Engineer: The target is a thioredoxin family protein from Alloalcanivorax: RPAADGEHGPWVSLAGHGPLRDALAASADADRPVLVDFFAEWCVACKVMEDTTLADPEVLEAMAGFDLYRVDITEINDENQKIMAEYNIFGLPSFVFFDRDGREVPDARVLGEMDSERFLKHLDNKILPATGS

The starting design is a 72-residue minibinder: SEREREFREEFERLKRNAEEAFEFRRRLMEERGASGEAYRRFERLYREQLSPDGYRRMYRRKLEEFLERLRR

A model of the two together, with the target as the first chain:
């Protein structure tokens, strides 16, 4: 699967409200849990996460069972306003998890920077129990 | 030069985008009645991002990325 933004990992880049909705629906139909990374080019904390936690091999292995989408909110155009309003994105980065049925895992968002150790504990304690098996 | 002008235009656009995001976030949170720790966390993050130091960090990063692109 090619990465339009030059990433080498498993992330699928999405832009716009329709494509995001369709991707989430497709993952739910395929019985796969999802992580969505909402980011922007002006967001320094987003880049830090990309270069550290999200590049950590242990984190990547822990996320191997997920469909991974990254959504670019650099511009506050009509499409991105719809995304932010519908998904309650109050700031960046926001990491939002969905279970196999397409429902958001409650109280499980990661907001802002989080190092690998904390991120792995979050996955183990909150996400994998709600999305796995 | 043309390259310097291109970079500055891109950077100014990113600054404007960040400022627009801060304003939209504020309106959205007001509409939704959002408050508490999540609000304060993102309020602080955005104010730091839009501060002189925040813009300096953003500039340095984007300049490094721009120069990296030219070497290719």
């Amino acid at each position: 699967r090619p990465a339009a933004d030059g990433e080498h990992g498993p992330w699928v880049s999405l832009a716009g409200h329709g494509p995001l909705r369709d991707a989430l629906a497709a993952s739910a139909d395929a019985d796969r849990p999802v992580l969505v990374d909402f980011f922007a080019e002006w967001c320094v904390a987003c880049k830090v996460m990309e270069d550290t936690t999200l590049a950590d091999p242990e984190v990547l292995e822990a996320m191997a069972g997920f469909d991974l989408y990254r959504v670019d909110i650099t511009e506050i155009n009509d499409e991105n306003q719809k995304i932010m309003a519908e998904y309650n994105i109050f700031g960046l980065p926001s990491f939002v998890f969905f279970d196999r049925d397409g429902r958001e895992v409650p109280d499980a968002r990661v907001l802002g920077e989080m190092d690998s150790e904390r991120f792995l504990k979050h996955l183990d304690n909150k996400i994998l129990p709600a999305t796995g098996s | 030069s043309e390259r310097e002008r291109e970079f500055r235009e891109e950077f100014e656009r990113l600054k404007r985008n960040a400022e627009e995001a801060f304003e939209f976030r504020r309106r959205l949170m007001e509409e939704r009645g959002a408050s508490g720790e999540a609000y304060r966390r993102f309020e602080r993050l955005y104010r730091e991002q839009l501060s002189p130091d925040g813009y300096r960090r953003m500039y340095r990063r984007k300049l490094e990325e721009f120069l990296e692109r030219l070497r290719r």

How does it sit?

Analyst: All the structures and binding effects here are computed, not measured. Binder helix 1 runs from target W42, T74 and E75 past I76 to M84, A85 and F90. Helix 2 covers target F90, G91 and L111, and its Q49 hydrogen-bonds to the backbone of target W42 and V44. Helix 3 meets target W42, V44 and K47. This design is the reference until a candidate beats it.

Engineer: Say what F24Y does to the interaction with the target.

Analyst: It is predicted to loosen it severely. Binder F24, in helix 1, rests against target I76, Q81 and M84, but the candidate has no reliable pose. Tyrosine's hydroxyl may be hard to accommodate in that largely nonpolar patch.

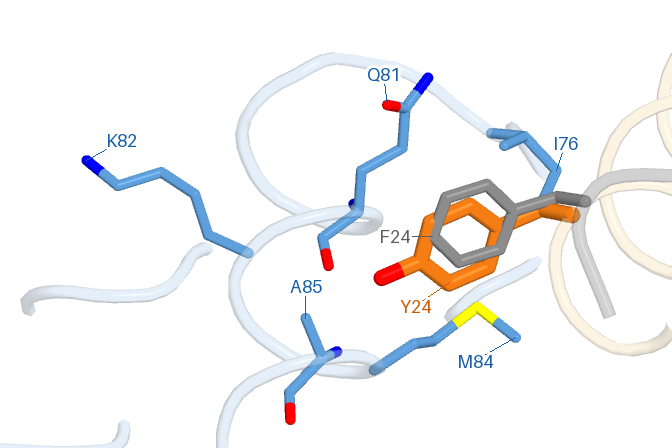
F24Y overlaid on the reference pose, with the old side chain gray, the new one orange, and target residues including I76, Q81 and M84 blue. Here and below, any dashes link polar atoms that lie close in one sampled model; only those that persist from model to model count as bonds in the text.

Engineer: Is binding impaired by L28M?

Analyst: Yes, predicted binding is badly impaired. The helix 1 leucine fits against target M84, A85 and F90. With the more flexible methionine, the binder cannot be placed confidently, so there are no new contacts to explain the loss.

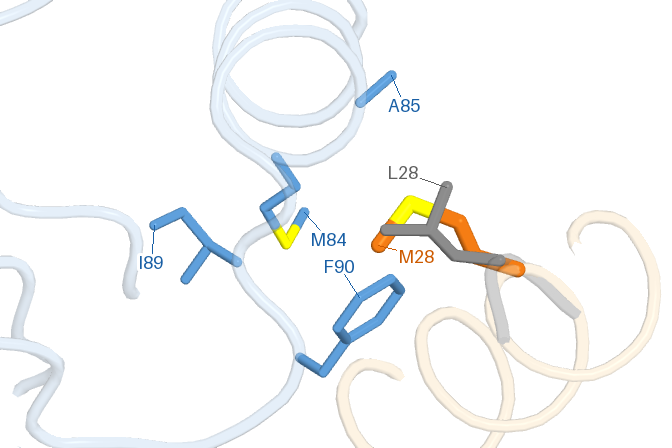
L28M beside target M84, A85, I89 and F90.

Engineer: What's the verdict on A18R with R25H?

Analyst: Unfavourable, with much weaker predicted binding. In helix 1, position 18 still touches target W42, and histidine adds target M84 to the arginine's F90 contact. However, binder F42 loses target F90, G91 and L111. That may be the cost, and either replacement could be responsible.

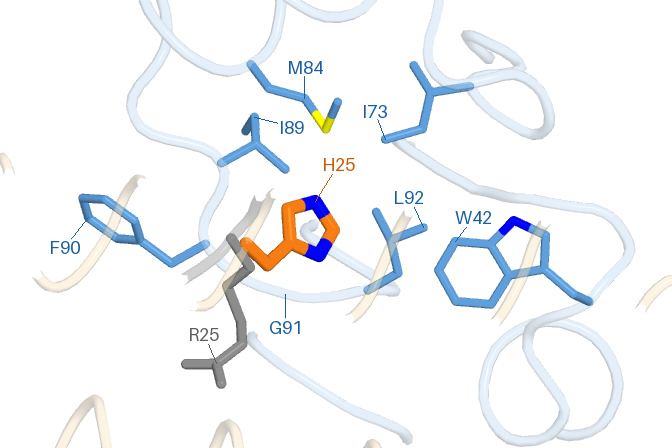
R25H near target M84, F90 and G91.

Engineer: What does N17L do to the interaction?

Analyst: It greatly loosens the modelled interaction. Binder N17, in helix 1, lies against target T74 and E75, and leucine leaves no dependable pose. Those polar neighbours probably suit an amide better than a hydrocarbon.

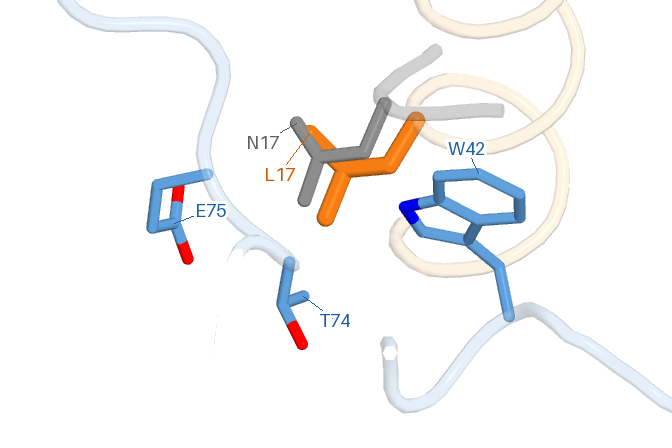
N17L with target W42, T74 and E75.

Engineer: Do L14I and R32F together impair binding?

Analyst: Yes, heavily in the prediction, and the pose becomes uncertain. In helix 1, L14 only grazes the target, whereas R32 touches target F90 and hydrogen-bonds to N88 and the A85 backbone. Phenylalanine cannot make those bonds, a plausible cause, though the replacements are not separated.

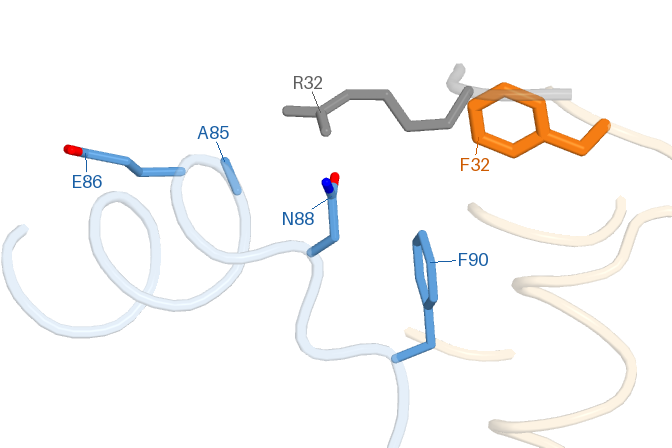
R32F overlaid on the reference pose, near target A85, N88 and F90.

Engineer: And the verdict on L14K?

Analyst: Unfavourable: computed binding is far weaker. The leucine only brushes target E41, W42 and T74, yet lysine yields no credible placement. Such light contacts do not explain so large a drop.

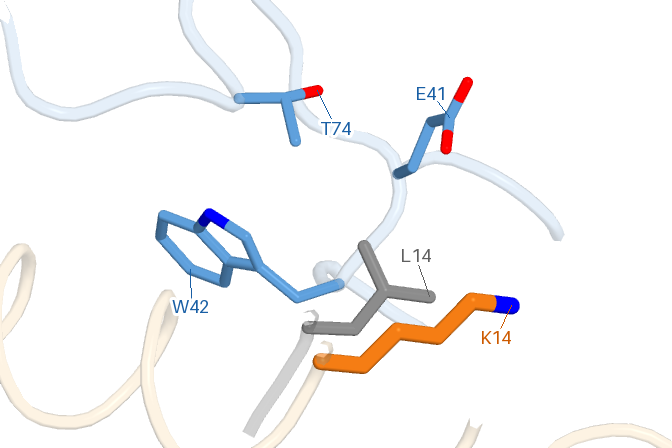
L14K beside target E41, W42 and T74.

Engineer: Tell me what R13K does to the interaction.

Analyst: It is expected to loosen it sharply. Binder R13, in helix 1, hardly reaches target E75, and lysine keeps the charge, but the pose is no longer trustworthy. The contacts offer no clear reason.

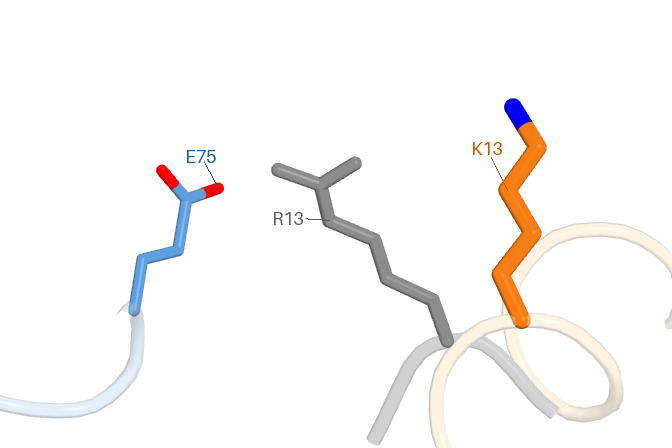
R13K overlaid on the reference pose, near target E75.

Engineer: Is binding impaired by A21S plus R41W?

Analyst: No, it's predicted to be preserved. Serine in helix 1 keeps alanine's contacts with target W42 and I76. In helix 2, tryptophan gives up arginine's hydrogen bond to the target L111 backbone but lies against G91 and L111. Binder L14 and F22 gain contacts while F42 loses some, so the changes may cancel. Neither replacement is kept.

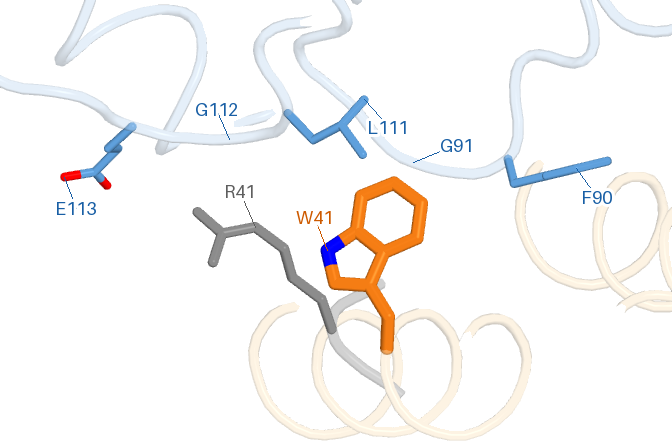
R41W near target F90, G91 and L111.

Engineer: What's the verdict on M29Y with E65G?

Analyst: Unfavourable, with far weaker modelled binding and no convincing pose. M29 in helix 1 touches target F90, while E65 in helix 3 skims target K47. Tyrosine might crowd F90, or glycine might destabilise its helix; the pair cannot tell us which.

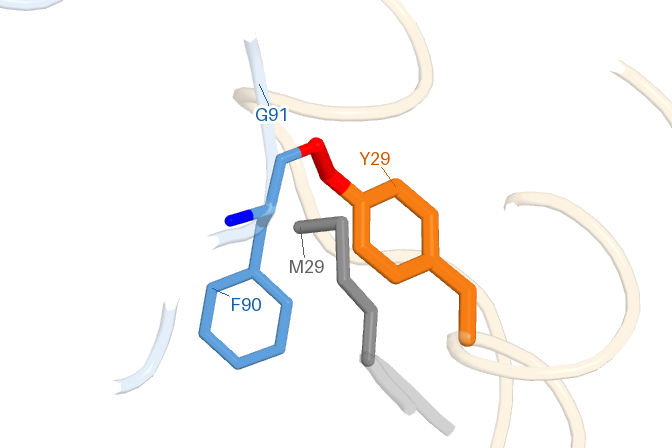
M29Y beside target F90 and G91.

Engineer: Say what R61F does to the interaction.

Analyst: It tightens the predicted interaction. The helix 3 arginine touches only target K47, another positive side chain. Phenylalanine reaches target C43 and V44 as well, and binder L14 gains target E41. The ring probably helps by covering nonpolar surface while removing a like charge. This candidate becomes the reference.

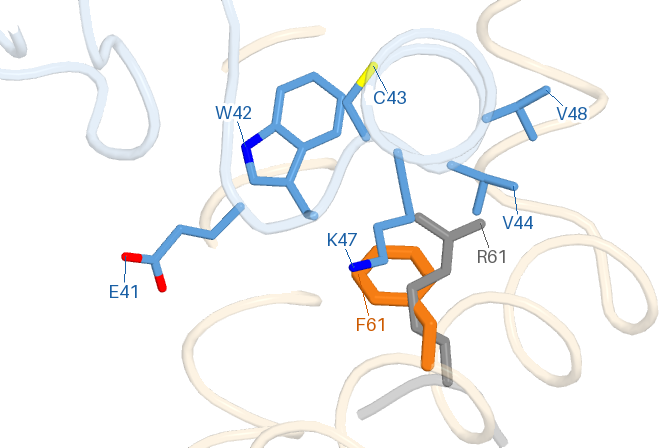
R61F with target C43, V44 and K47.

Engineer: On that reference, do F24L and F42Y impair binding?

Analyst: Yes, severely, by the prediction. Binder position 24 keeps target Q81 but loses I76 and M84, and position 42 in helix 2 keeps target F90 and L111 but loses G91. The binder shifts, and its N17 and A21 lose contacts too. Leucine may underfill the ring's space, although tyrosine could share the blame.

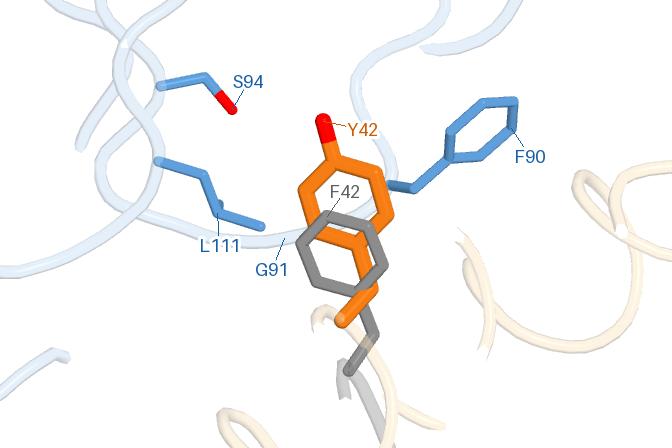
F42Y near target F90, G91 and L111.

Engineer: Your verdict on N17D?

Analyst: Unfavourable: expected binding falls a long way. Aspartate still touches target T74 and E75, but puts a negative charge next to E75, so repulsion is the likely cause. Binder F61 also loses target C43, and new contacts from binder R25 and Q49 evidently do not compensate.

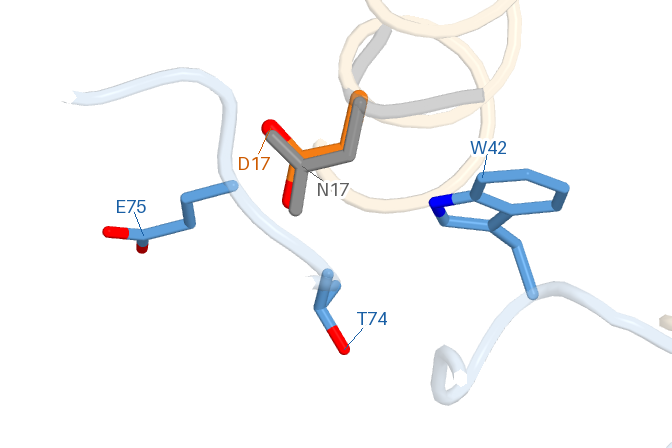
N17D beside target W42, T74 and E75.

Engineer: What do R25I and R32K do to the interaction?

Analyst: Together they are predicted to tighten it. Isoleucine keeps target F90 and adds M84, both hydrophobic partners, while lysine retains the hydrogen bonds to target N88 and the A85 backbone. Binder F22 gains target W42, and binder L45 gains target G91 and L111, though binder L14, E20 and F42 lose contacts. Neither replacement can be credited alone, and both join R61F in the reference.

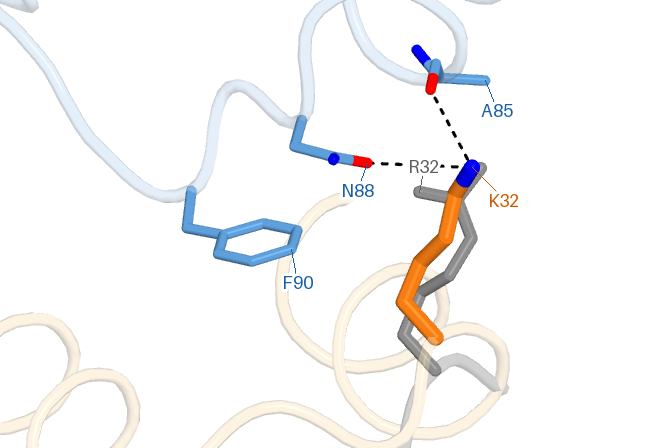
R32K with target A85, N88 and F90.

Engineer: Is binding impaired by I25N?

Analyst: No, computed binding is about the same. Asparagine loses target M84, still touches F90 and hydrogen-bonds to its backbone. That bond may offset the lost packing. The reference keeps isoleucine.

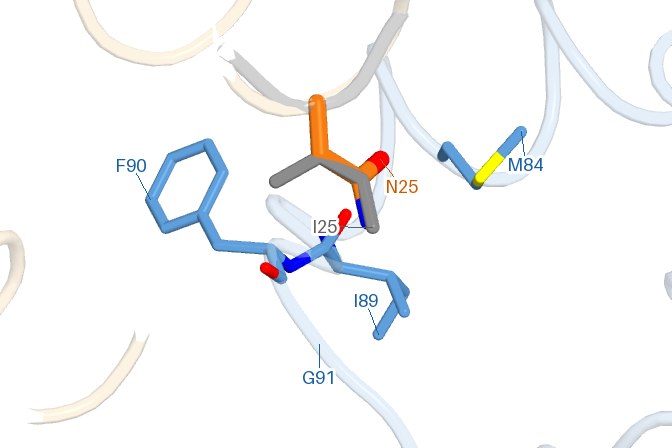
I25N near target M84, I89 and F90.

Engineer: What's the verdict on L28M in this reference?

Analyst: Neutral. Predicted binding is essentially unchanged. Methionine holds leucine's contacts with target M84, A85 and F90, and binder K32 gains packing against target N88. The same replacement is very costly in the starting design, so tolerance apparently depends on the surrounding interface. Leucine stays.

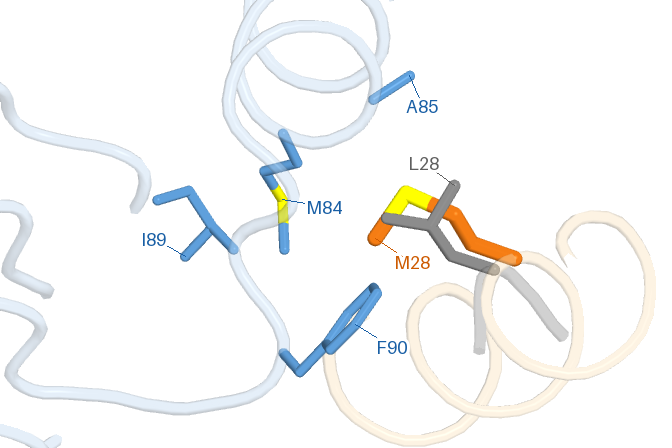
L28M among target M84, A85, I89 and F90.

Engineer: Say what M29F does to the interaction.

Analyst: It loosens the modelled interaction. Phenylalanine touches target F90 as methionine does. Binder Q49 gains packing against target V44, but binder L45 loses target G91. The rigid ring may disturb the fit nearby, though the contacts do not settle it. Methionine stays.

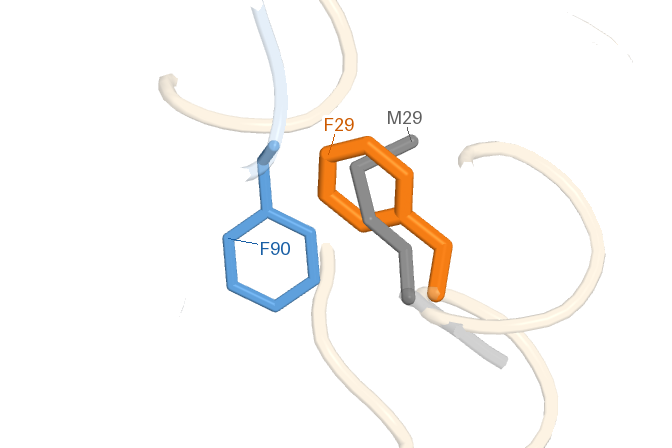
M29F beside target F90.

Engineer: Which design is best overall?

Analyst: The one carrying R25I, R32K and R61F, with a confident modelled interface and far better predicted binding than the start: SEREREFREEFERLKRNAEEAFEFIRRLMEEKGASGEAYRRFERLYREQLSPDGYRRMYRFKLEEFLERLRR

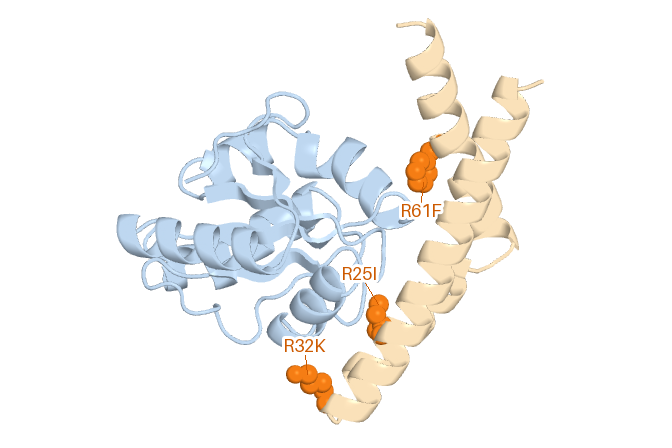
The whole final complex, with the target pale blue, the binder pale orange, and the R25I, R32K and R61F side chains as orange spheres.

Engineer: So what does this target want from a binder?

Analyst: The predictions favour covering two nonpolar patches. Around target W42, C43 and V44 sit binder A18, A21, F22, M58 and F61, whose ring is the one gain traced to a single replacement. Across target I76, M84 and F90, they favour binder phenylalanine at 24, leucine at 28 and methionine at 29, with isoleucine or a backbone-bonding asparagine at 25.

Polar binder residues flank these patches: a neutral amide at 17 by target E75, lysine or arginine at 32 bonding to target A85 and N88, Q49 bonding to the target backbone, and E65 pairing with target K47.

In the binder, the predictions argue against aspartate or leucine at 17, tyrosine at 24 and phenylalanine at 29. Lysine at 13 or 14 is also costly in the starting design, so a lightly contacting position is not necessarily free to change.